A glutamate juts from a helix of HrtA, the putative hemin import ATP-binding protein from Bacillota, offering a negative charge beside a run of largely hydrophobic surface. Our binder for this site is a 123-residue nanobody.

The target sequence: MEICRLVNVKKSYESGEEVTPIEQVSLIINSGDFICIEGPSGIGKSTLLYIIGGLLDATSGDIYIDGKNINTMTDKELTDIRGDKIGFIFQDSNLIQALTIEENLLFVQSMSCKKKDYTQIKYYLTRLGLWERRNYLPSEISGGQRRRAMVACALIKDPLLILADEPTNDLDEHWAKEVLSLLSEAVDNGKSVVLVTHNTHWAEKAHLRFDLSQGVLYRKI

The starting nanobody: QVQLQESGGGLVQAGSSLRLACAATGSFFSKLPMGWYRQAPGKQRGMVAIIREDGRTYYADSVKGRFTISRDNAKNTVYLQMNSLKPEDTATYYCHAEEITIRAGLVLTTLYWGQGTQVTVSS

Backbone model:
Amino acid sequence: MEICRLVNVKKSYESGEEVTPIEQVSLIINSGDFICIEGPSGIGKSTLLYIIGGLLDATSGDIYIDGKNINTMTDKELTDIRGDKIGFIFQDSNLIQALTIEENLLFVQSMSCKKKDYTQIKYYLTRLGLWERRNYLPSEISGGQRRRAMVACALIKDPLLILADEPTNDLDEHWAKEVLSLLSEAVDNGKSVVLVTHNTHWAEKAHLRFDLSQGVLYRKI
Amino acid sequence: QVQLQESGGGLVQAGSSLRLACAATGSFFSKLPMGWYRQAPGKQRGMVAIIREDGRTYYADSVKGRFTISRDNAKNTVYLQMNSLKPEDTATYYCHAEEITIRAGLVLTTLYWGQGTQVTVSS
């Protein structure tokens, strides 16, 4: 089942001089896909994720989410689909600094139209070694703990598509493996993952691997 | 855009009190969590106190019982009352505001910082 499709997506910026980090990208993301996009830092990997996630408009091309072209959707339809169906693990922290780790998860869960489920909050916090730190503010925990809290926030929505921008940054090998295990479990349950990384060491979990080079995806496997 | 301006810093003797104020420009001040952070030379910026839009407060362990954060929404101002000051409290104190935006169903945060006010506590 197709979850998302990109057709000839391009993104250009003009700031004195035209820069095109995404020249032409086409990609089909199916249920149960674990896709890794590799390449050097700054090449455009985050730009591509932001376009898929709806945080950045493509200059041209088409994007289909759940079989519908986003260009034909109302703003409400886009918000509902992305809010319920897409989880995003950002490279930089988006944790709410004034809320505890537990309150961050509760806030994100309350934004979903799915029923609240505190058991899932306890599950993800326990799985990510954060249960005993659940009443701390983000400023009171380490960078690696904040990274793991961000993973929990993306997963608590029970999304169909998980977009992960360097999700193992700042993590030791143990926690990197746990994060990737959680993503793999989502894939085993019929979800899809698109992971971008410059670290080829962690790309081994992916079923499909691509390099982003000069704004184009090249299949590796 | 939110702008924050701190005032009330200075040089004081240990045991003294100071009151910092942070004036905010912006029509949504009462809707933002706000707080105070501090940074001593060679150290990372650390949380001192946070006050949420609903009035709930949080304090760093090092200042509990000595510092009190409050807000006056009519004046768009957040205060930090600092009692029983110690030389260890010497730092640049920064006012902070956090704007939470929901975009495309995702939580995004924007952090606003003041320019800082120096507090120096002599022994």

Every structure and outcome here is computed, not measured. Numbering runs sequentially along each chain, without an antibody scheme. Each step mutates the nanobody in the best design so far, which we call the reference.

## Step 1: Positions 52, 58 and 108

Q: In the binder's CDR2, Arg52 forms a salt bridge with target Glu103, while Tyr58 hydrogen-bonds to that glutamate and touches target Leu137. In CDR3, Leu108 meets target Phe90. How would Arg52Leu + Tyr58Ile + Leu108Phe fare?

A: Likely far worse than the reference, with no reliable placement on the target. Removing both polar partners of Glu103 at once is a plausible cause, though no mutation is isolated.

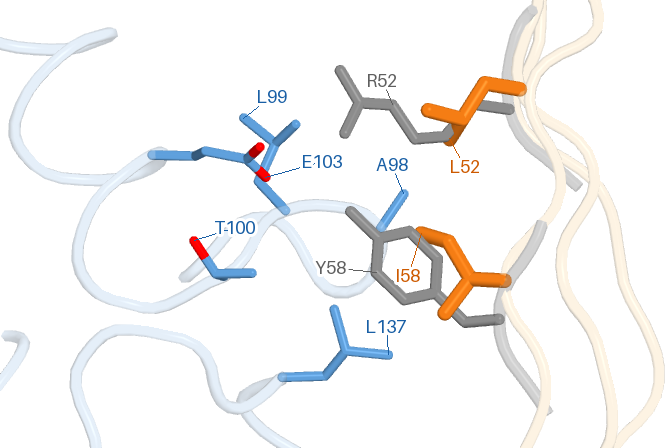
Tyr58Ile and Arg52Leu near target Glu103 and Leu137, with old side chains gray, new ones orange and target residues blue. Only one of the repeated predictions is pictured each time, with dashes for its possible hydrogen bonds; the description keeps to bonds found in a majority of the models.

## Step 2: Positions 58 and 106

Q: Binder Tyr58 still contacts target Glu103 and Leu137, and Leu106 in CDR3 sits among target Leu55, Phe88 and Phe90. Is binding better after Tyr58Arg + Leu106Ile?

A: Better, yes, in the prediction, and both mutations carry forward. Binder Arg58 keeps Leu137, bridges to target Glu140 and hydrogen-bonds to the target's Asn135 backbone, while Ile106 keeps the same hydrophobic neighbors. Binder Ile102 gains target Phe107 and binder Gly105 gains a backbone hydrogen bond to target Lys157, although binder Arg56 loses its bridge to Glu103. Arginine's reach and charge plausibly suit this acidic edge.

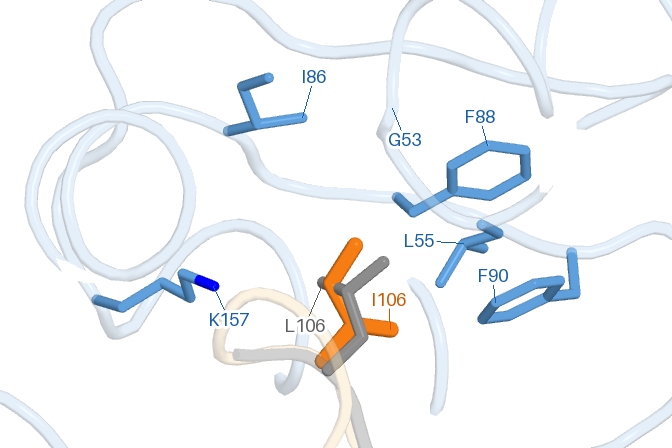
Leu106Ile beside target Leu55, Phe88 and Phe90.

## Step 3: Positions 104 and 108

Q: In CDR3, binder Ala104 touches target Arg82, and binder Leu108 now touches target Leu55 and Phe90. Does Ala104Leu + Leu108Phe gain or lose affinity?

A: It gains predicted affinity and becomes the reference. Binder Leu104 spreads across target Gly54, Leu55, Leu78 and Thr79, and binder Phe108 keeps its predecessor's partners. Binder Arg103 also picks up a salt bridge with target Asp75. The larger side chains probably bury more hydrophobic surface.

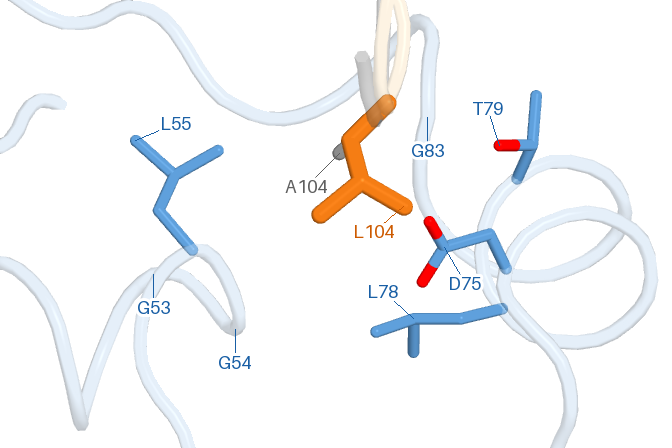
Ala104Leu near target Gly54, Leu55, Leu78 and Thr79.

## Step 4: Positions 58, 98 and 105

Q: Binder Arg58 bridges to target Glu140, and binder Gly105 bonds to target Lys157. Binder Glu98, in CDR3, lies against target Ile96 and Gln97 and hydrogen-bonds to the backbone of target Gln97 and Ala98. Does Arg58His + Glu98Ile + Gly105Tyr compromise binding?

A: Yes, severely, according to the model, which cannot settle on a bound arrangement. Isoleucine cannot make glutamate's side-chain hydrogen bonds, histidine lacks arginine's reach, and tyrosine may crowd the loop. Any of these could contribute.

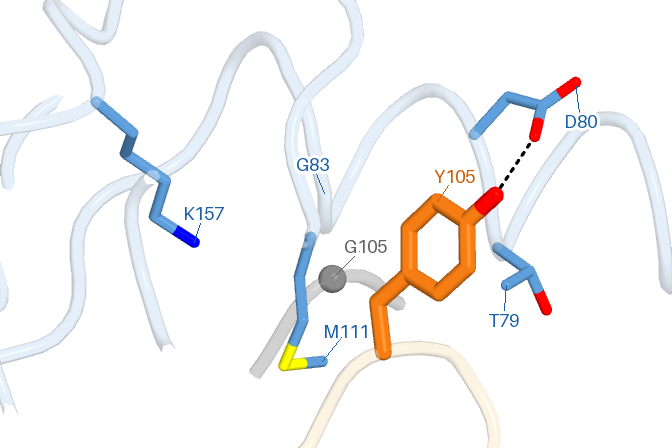
Gly105Tyr near target Thr79, Gly83 and Lys157.

## Step 5: Positions 52 and 58

Q: Binder Arg52 pairs with target Glu103, and binder Arg58 contacts target Asn135, Leu137 and Glu140. What is the binding outcome of Arg52Lys + Arg58Asn?

A: A predicted reduction. Binder Lys52 preserves the salt bridge, but Asn58 retains only Leu137. The lost polar contacts of the long, charged arginine at 58 are the likelier explanation.

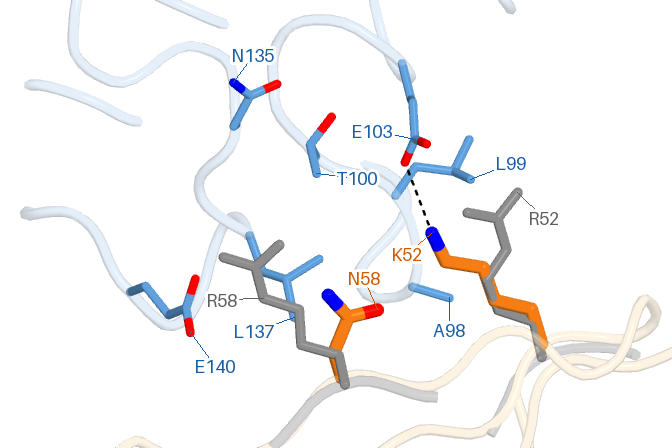
Arg58Asn and Arg52Lys near target Glu103, Leu137 and Glu140.

## Step 6: Positions 33, 52 and 58

Q: Binder Pro33, in CDR1, rests on target Ala98, while binder Arg52 and Arg58 pair with target Glu103 and Glu140. Does Pro33Ile + Arg52Lys + Arg58Tyr at least match the reference?

A: No, it is predicted to fall far short. Binder Ile33 still meets Ala98, and Lys52 keeps its bridge and adds target Leu99, but Tyr58 holds only target Leu137. Losing Arg58 again seems costly, though the contacts don't explain why this drop is so much larger.

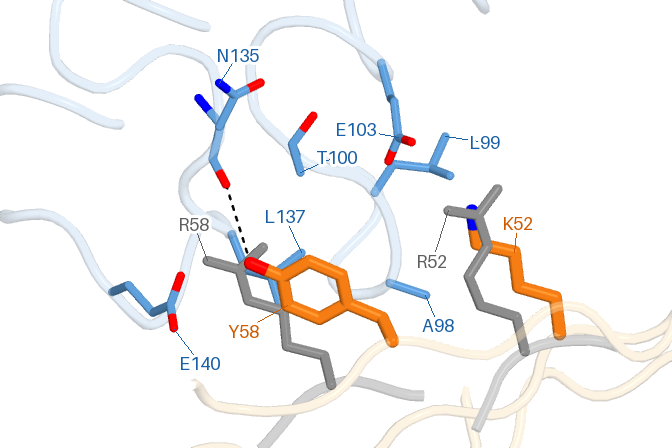
Arg58Tyr and Arg52Lys near target Leu99, Glu103, Leu137 and Glu140.

## Step 7: Positions 98 and 104

Q: Binder Glu98 bonds to the backbone of target Gln97 and Ala98, and binder Leu104 covers target Gly54, Leu55, Leu78 and Thr79. How would Glu98Asp + Leu104Pro fare?

A: Likely far worse than the reference, and the modelled complex is too uncertain to read. Aspartate keeps the charge but may be too short to reach the backbone, while proline could distort CDR3.

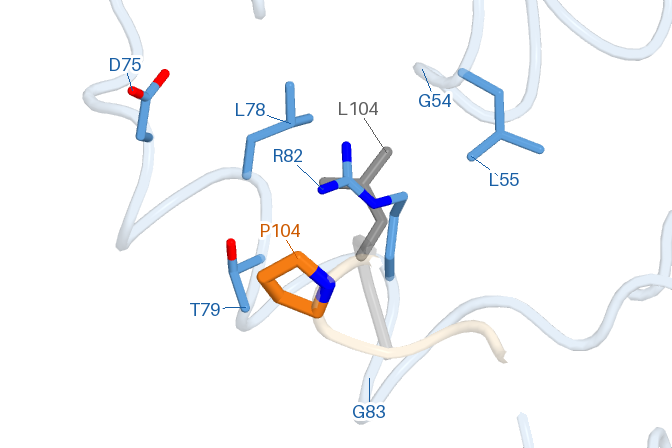
Leu104Pro near target Gly54, Leu55, Leu78 and Thr79.

## Step 8: Positions 33, 52 and 100

Q: Binder Pro33 touches target Ala98, binder Arg52 bridges to target Glu103, and binder Ile100 in CDR3 touches target Ile96. Is binding better after Pro33His + Arg52Leu + Ile100Val?

A: Yes, it is predicted to be better, and this becomes the reference. Binder His33 keeps Ala98, Leu52 lies against target Ala98 and Leu99, and Val100 touches target Ile96 and Phe107. Binder Arg58 leaves target Asn135 and Glu140 to take over Glu103 and hydrogen-bond to the Ala98 backbone.

That handover may explain the contrast with step 1, where Leu52 came with an isoleucine at 58 that could not pair with the glutamate.

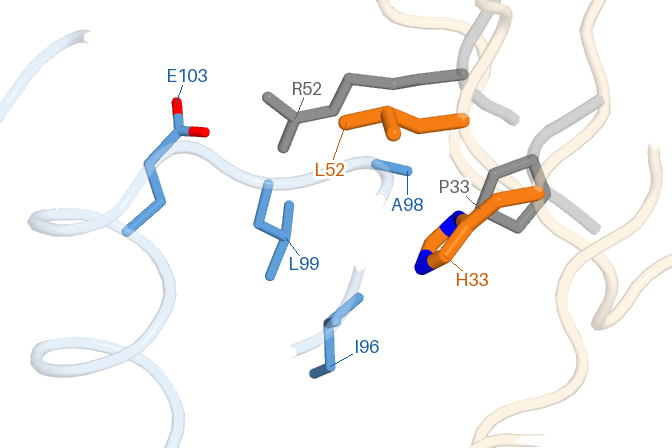
Arg52Leu and Pro33His near target Ala98, Leu99 and Glu103.

## Step 9: Positions 58 and 108

Q: Binder Arg58 now contacts target Ala98, Glu103 and Leu137, and binder Phe108 touches target Leu55 and Phe90. Does Arg58Leu + Phe108Leu gain or lose affinity?

A: It loses predicted affinity. Binder Leu58 only grazes Ala98 and Leu137, Leu108 keeps just Phe90, and binder Leu52 slips off target Leu99. A missing salt bridge and thinner hydrophobic contact probably share the cost.

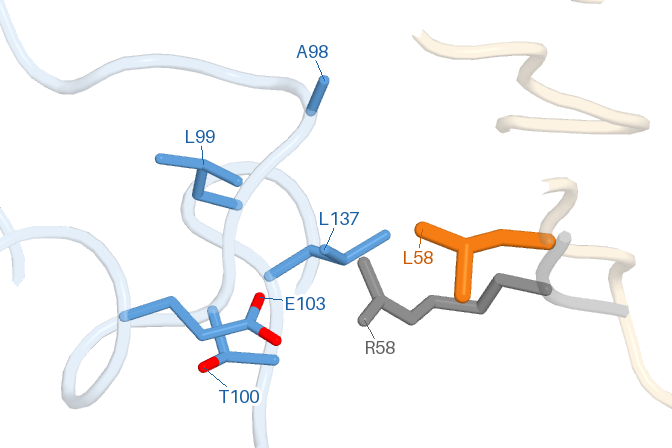
Arg58Leu near target Ala98, Glu103 and Leu137.

## Step 10: Positions 104, 108 and 109

Q: Along the binder's CDR3, Leu104 now touches target Gly54 and Leu78, Phe108 touches target Leu55 and Phe90, and Thr109 touches target Ile96. Does Leu104Ala + Phe108Met + Thr109Lys compromise binding?

A: Yes, binding is expected to weaken. Binder Ala104 returns to target Arg82, and Met108 merely brushes Phe90. Lys109 meets target Asn94 and Leu95, bonding to the latter's backbone, but binder Arg58 loses target Leu137 and binder Ile102 loses target Phe107. The new hydrogen bond apparently cannot offset the lost packing.

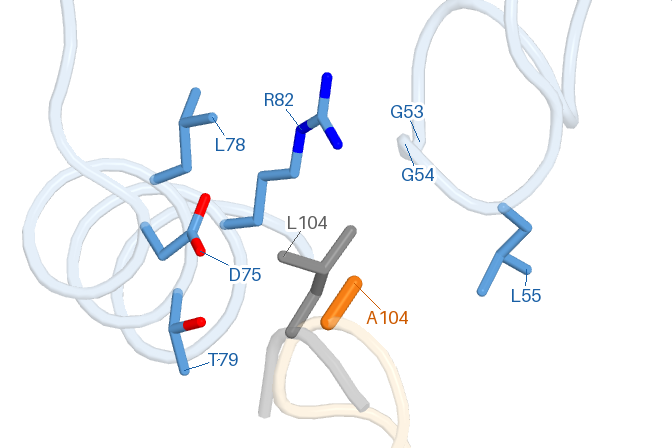
Leu104Ala near target Gly54, Leu78 and Arg82.

## Step 11: Positions 52, 104 and 106

Q: Binder Leu52 touches target Ala98 and Leu99, binder Leu104 touches target Gly54 and Leu78, and binder Ile106 sits among target Leu55, Phe88 and Phe90. What is the outcome of Leu52Trp + Leu104Glu + Ile106Phe?

A: A reduction in modelled binding. Binder Trp52 keeps the same partners and Phe106 adds target Ile86, but Glu104 touches only Leu55, and binder Val100 loses target Phe107. A charge may suit leucine's hydrophobic seat poorly, or the larger rings may shift the fit.

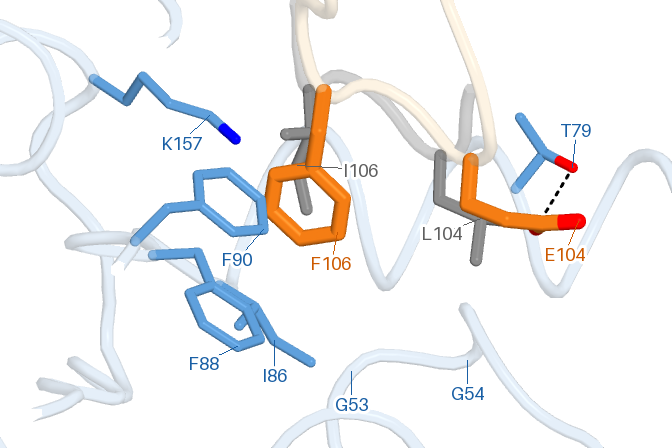
Ile106Phe and Leu104Glu near target Gly54, Ile86, Phe88 and Phe90.

## Step 12: Positions 98, 105 and 108

Q: Binder Glu98 bonds to the backbone of target Gln97 and Ala98, binder Gly105 bonds to target Lys157, and binder Phe108 meets target Leu55 and Phe90. Does Glu98Tyr + Gly105Thr + Phe108Trp at least match the reference?

A: No, it falls far short in the prediction, with no trustworthy binding geometry. Every replacement of binder Glu98 has gone this way, suggesting that its length and hydrogen bonding matter. Each came with other mutations, however, and added bulk at 105 or 108 could also be responsible here.

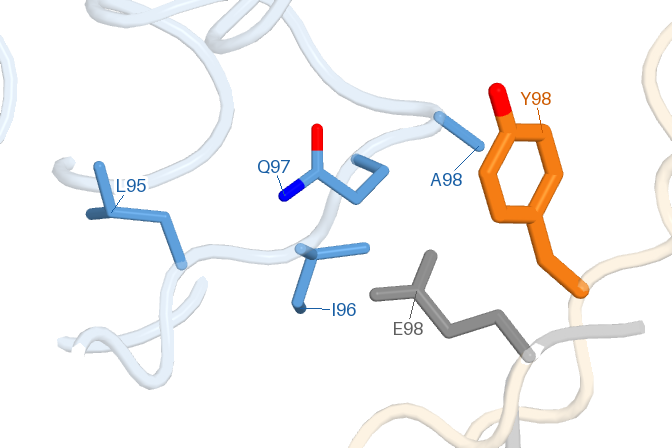
Glu98Tyr near target Ile96, Gln97 and Ala98.

## Step 13: Positions 56 and 107

Q: Binder Arg56, in CDR2, only skims target Glu103. Binder Val107, in CDR3, touches target Ile96, Phe107 and Met111, and its backbone bonds to target Asn94. How would Arg56Pro + Val107Ser fare?

A: Likely on par with the reference, which stays. Binder Pro56 makes no lasting contact, and Ser107 keeps only the backbone bond. Binder Ile102 also loses target Phe107, and binder Ile106 loses target Phe88. The backbone may matter most at 107, but the contacts don't explain why so much lost packing is tolerated.

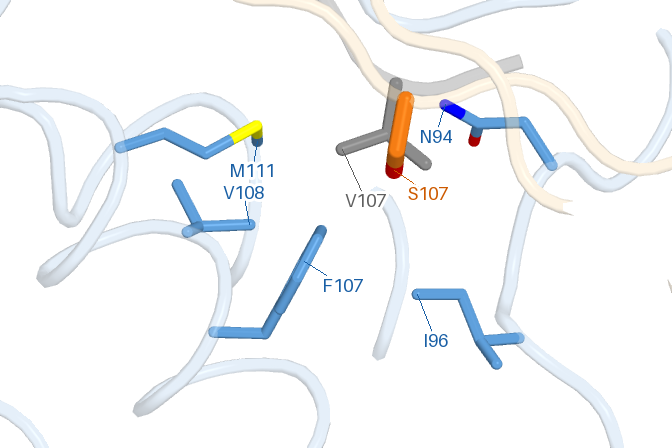
Val107Ser near target Asn94, Ile96, Phe107 and Met111.

## Step 14: Positions 103 and 104

Q: In CDR3, binder Arg103 lies against target Leu55 and hydrogen-bonds to its backbone, while binder Leu104 touches target Gly54 and Leu78. Is binding better after Arg103Trp + Leu104Tyr?

A: No, it is predicted to be worse. Binder Trp103 touches Leu55 without the hydrogen bond, and Tyr104 moves to target Asp75, Thr79 and Arg82, bonding to Asp75. Binder Val100, Gly105 and Phe108 lose target Phe107, Lys157 and Leu55, respectively, which suggests the big rings unseat the loop.

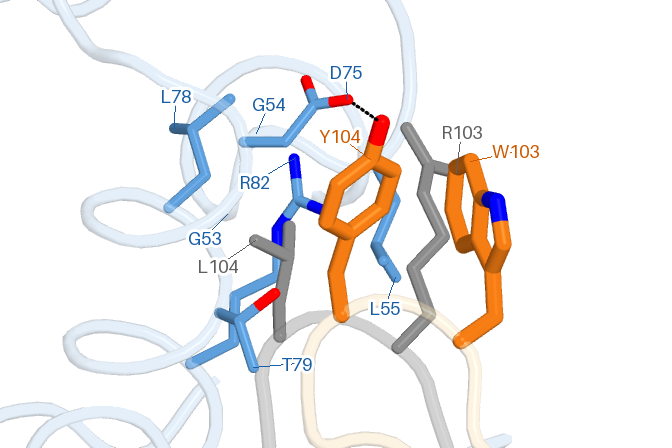
Leu104Tyr and Arg103Trp near target Leu55, Asp75, Thr79 and Arg82.

## Step 15: Positions 52, 103 and 109

Q: Binder Leu52 touches target Ala98 and Leu99, binder Arg103 bonds to the backbone of target Leu55, and binder Thr109 touches target Ile96. Does Leu52Ala + Arg103Trp + Thr109Arg gain or lose affinity?

A: It loses a great deal of predicted affinity. Binder Ala52 has no stable contact, and Trp103 again lacks the hydrogen bond. Arg109 touches target Asn94 and bonds to the backbone of target Ser93 and Leu95. Binder Arg58 swings back to target Asn135 and Glu140, binder Arg56 takes target Glu103, and binder Leu104 loses target Gly54. The new polar contacts seem a poor trade for the arrangement they replace.

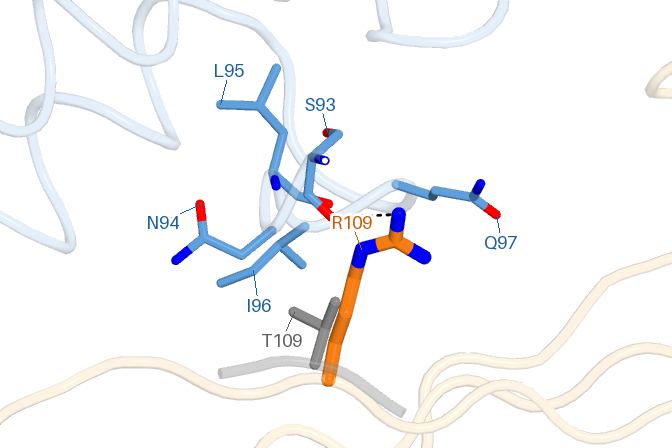
Thr109Arg near target Ser93, Asn94, Leu95 and Ile96.

## What the target wants

The best design comes from step 8 and carries Pro33His + Arg52Leu + Tyr58Arg + Ile100Val + Ala104Leu + Leu106Ile + Leu108Phe. Its modelled interface is confident, and it is predicted to bind far better than the start.

The final sequence: QVQLQESGGGLVQAGSSLRLACAATGSFFSKLHMGWYRQAPGKQRGMVAIILEDGRTRYADSVKGRFTISRDNAKNTVYLQMNSLKPEDTATYYCHAEEVTIRLGIVFTTLYWGQGTQVTVSS

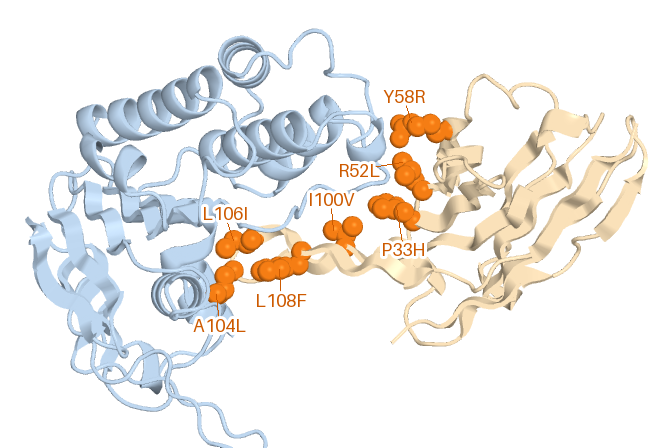
The whole final complex, with the target pale blue, the binder pale orange and side chains that differ from the start as orange spheres.

Because mutations came in groups, preferences at single positions are inferences. In CDR2, the predictions favor arginine at binder 58 to pair with a target glutamate, ideally Glu103. With that in place, they favor leucine at binder 52 against target Ala98 and Leu99.

In CDR3, they favor hydrophobic side chains of matched size: valine at 100 and isoleucine at 102 against the target's Ile96, Phe107 and Met111 patch, leucine at 104 against target Gly54 and Leu78, and isoleucine at 106 and phenylalanine at 108 around target Leu55 and Phe90. They also favor keeping binder Glu98 and Arg103, which bond to the target's backbone, and binder Gly105, whose own backbone meets target Lys157.

Binder positions 56 and 107 look more forgiving. The predictions argue against leaving target Glu103 without a partner, replacing binder Glu98 or Gly105, putting large rings at binder 103 and 104, and trading hydrophobic fit for long, positive side chains at binder 109.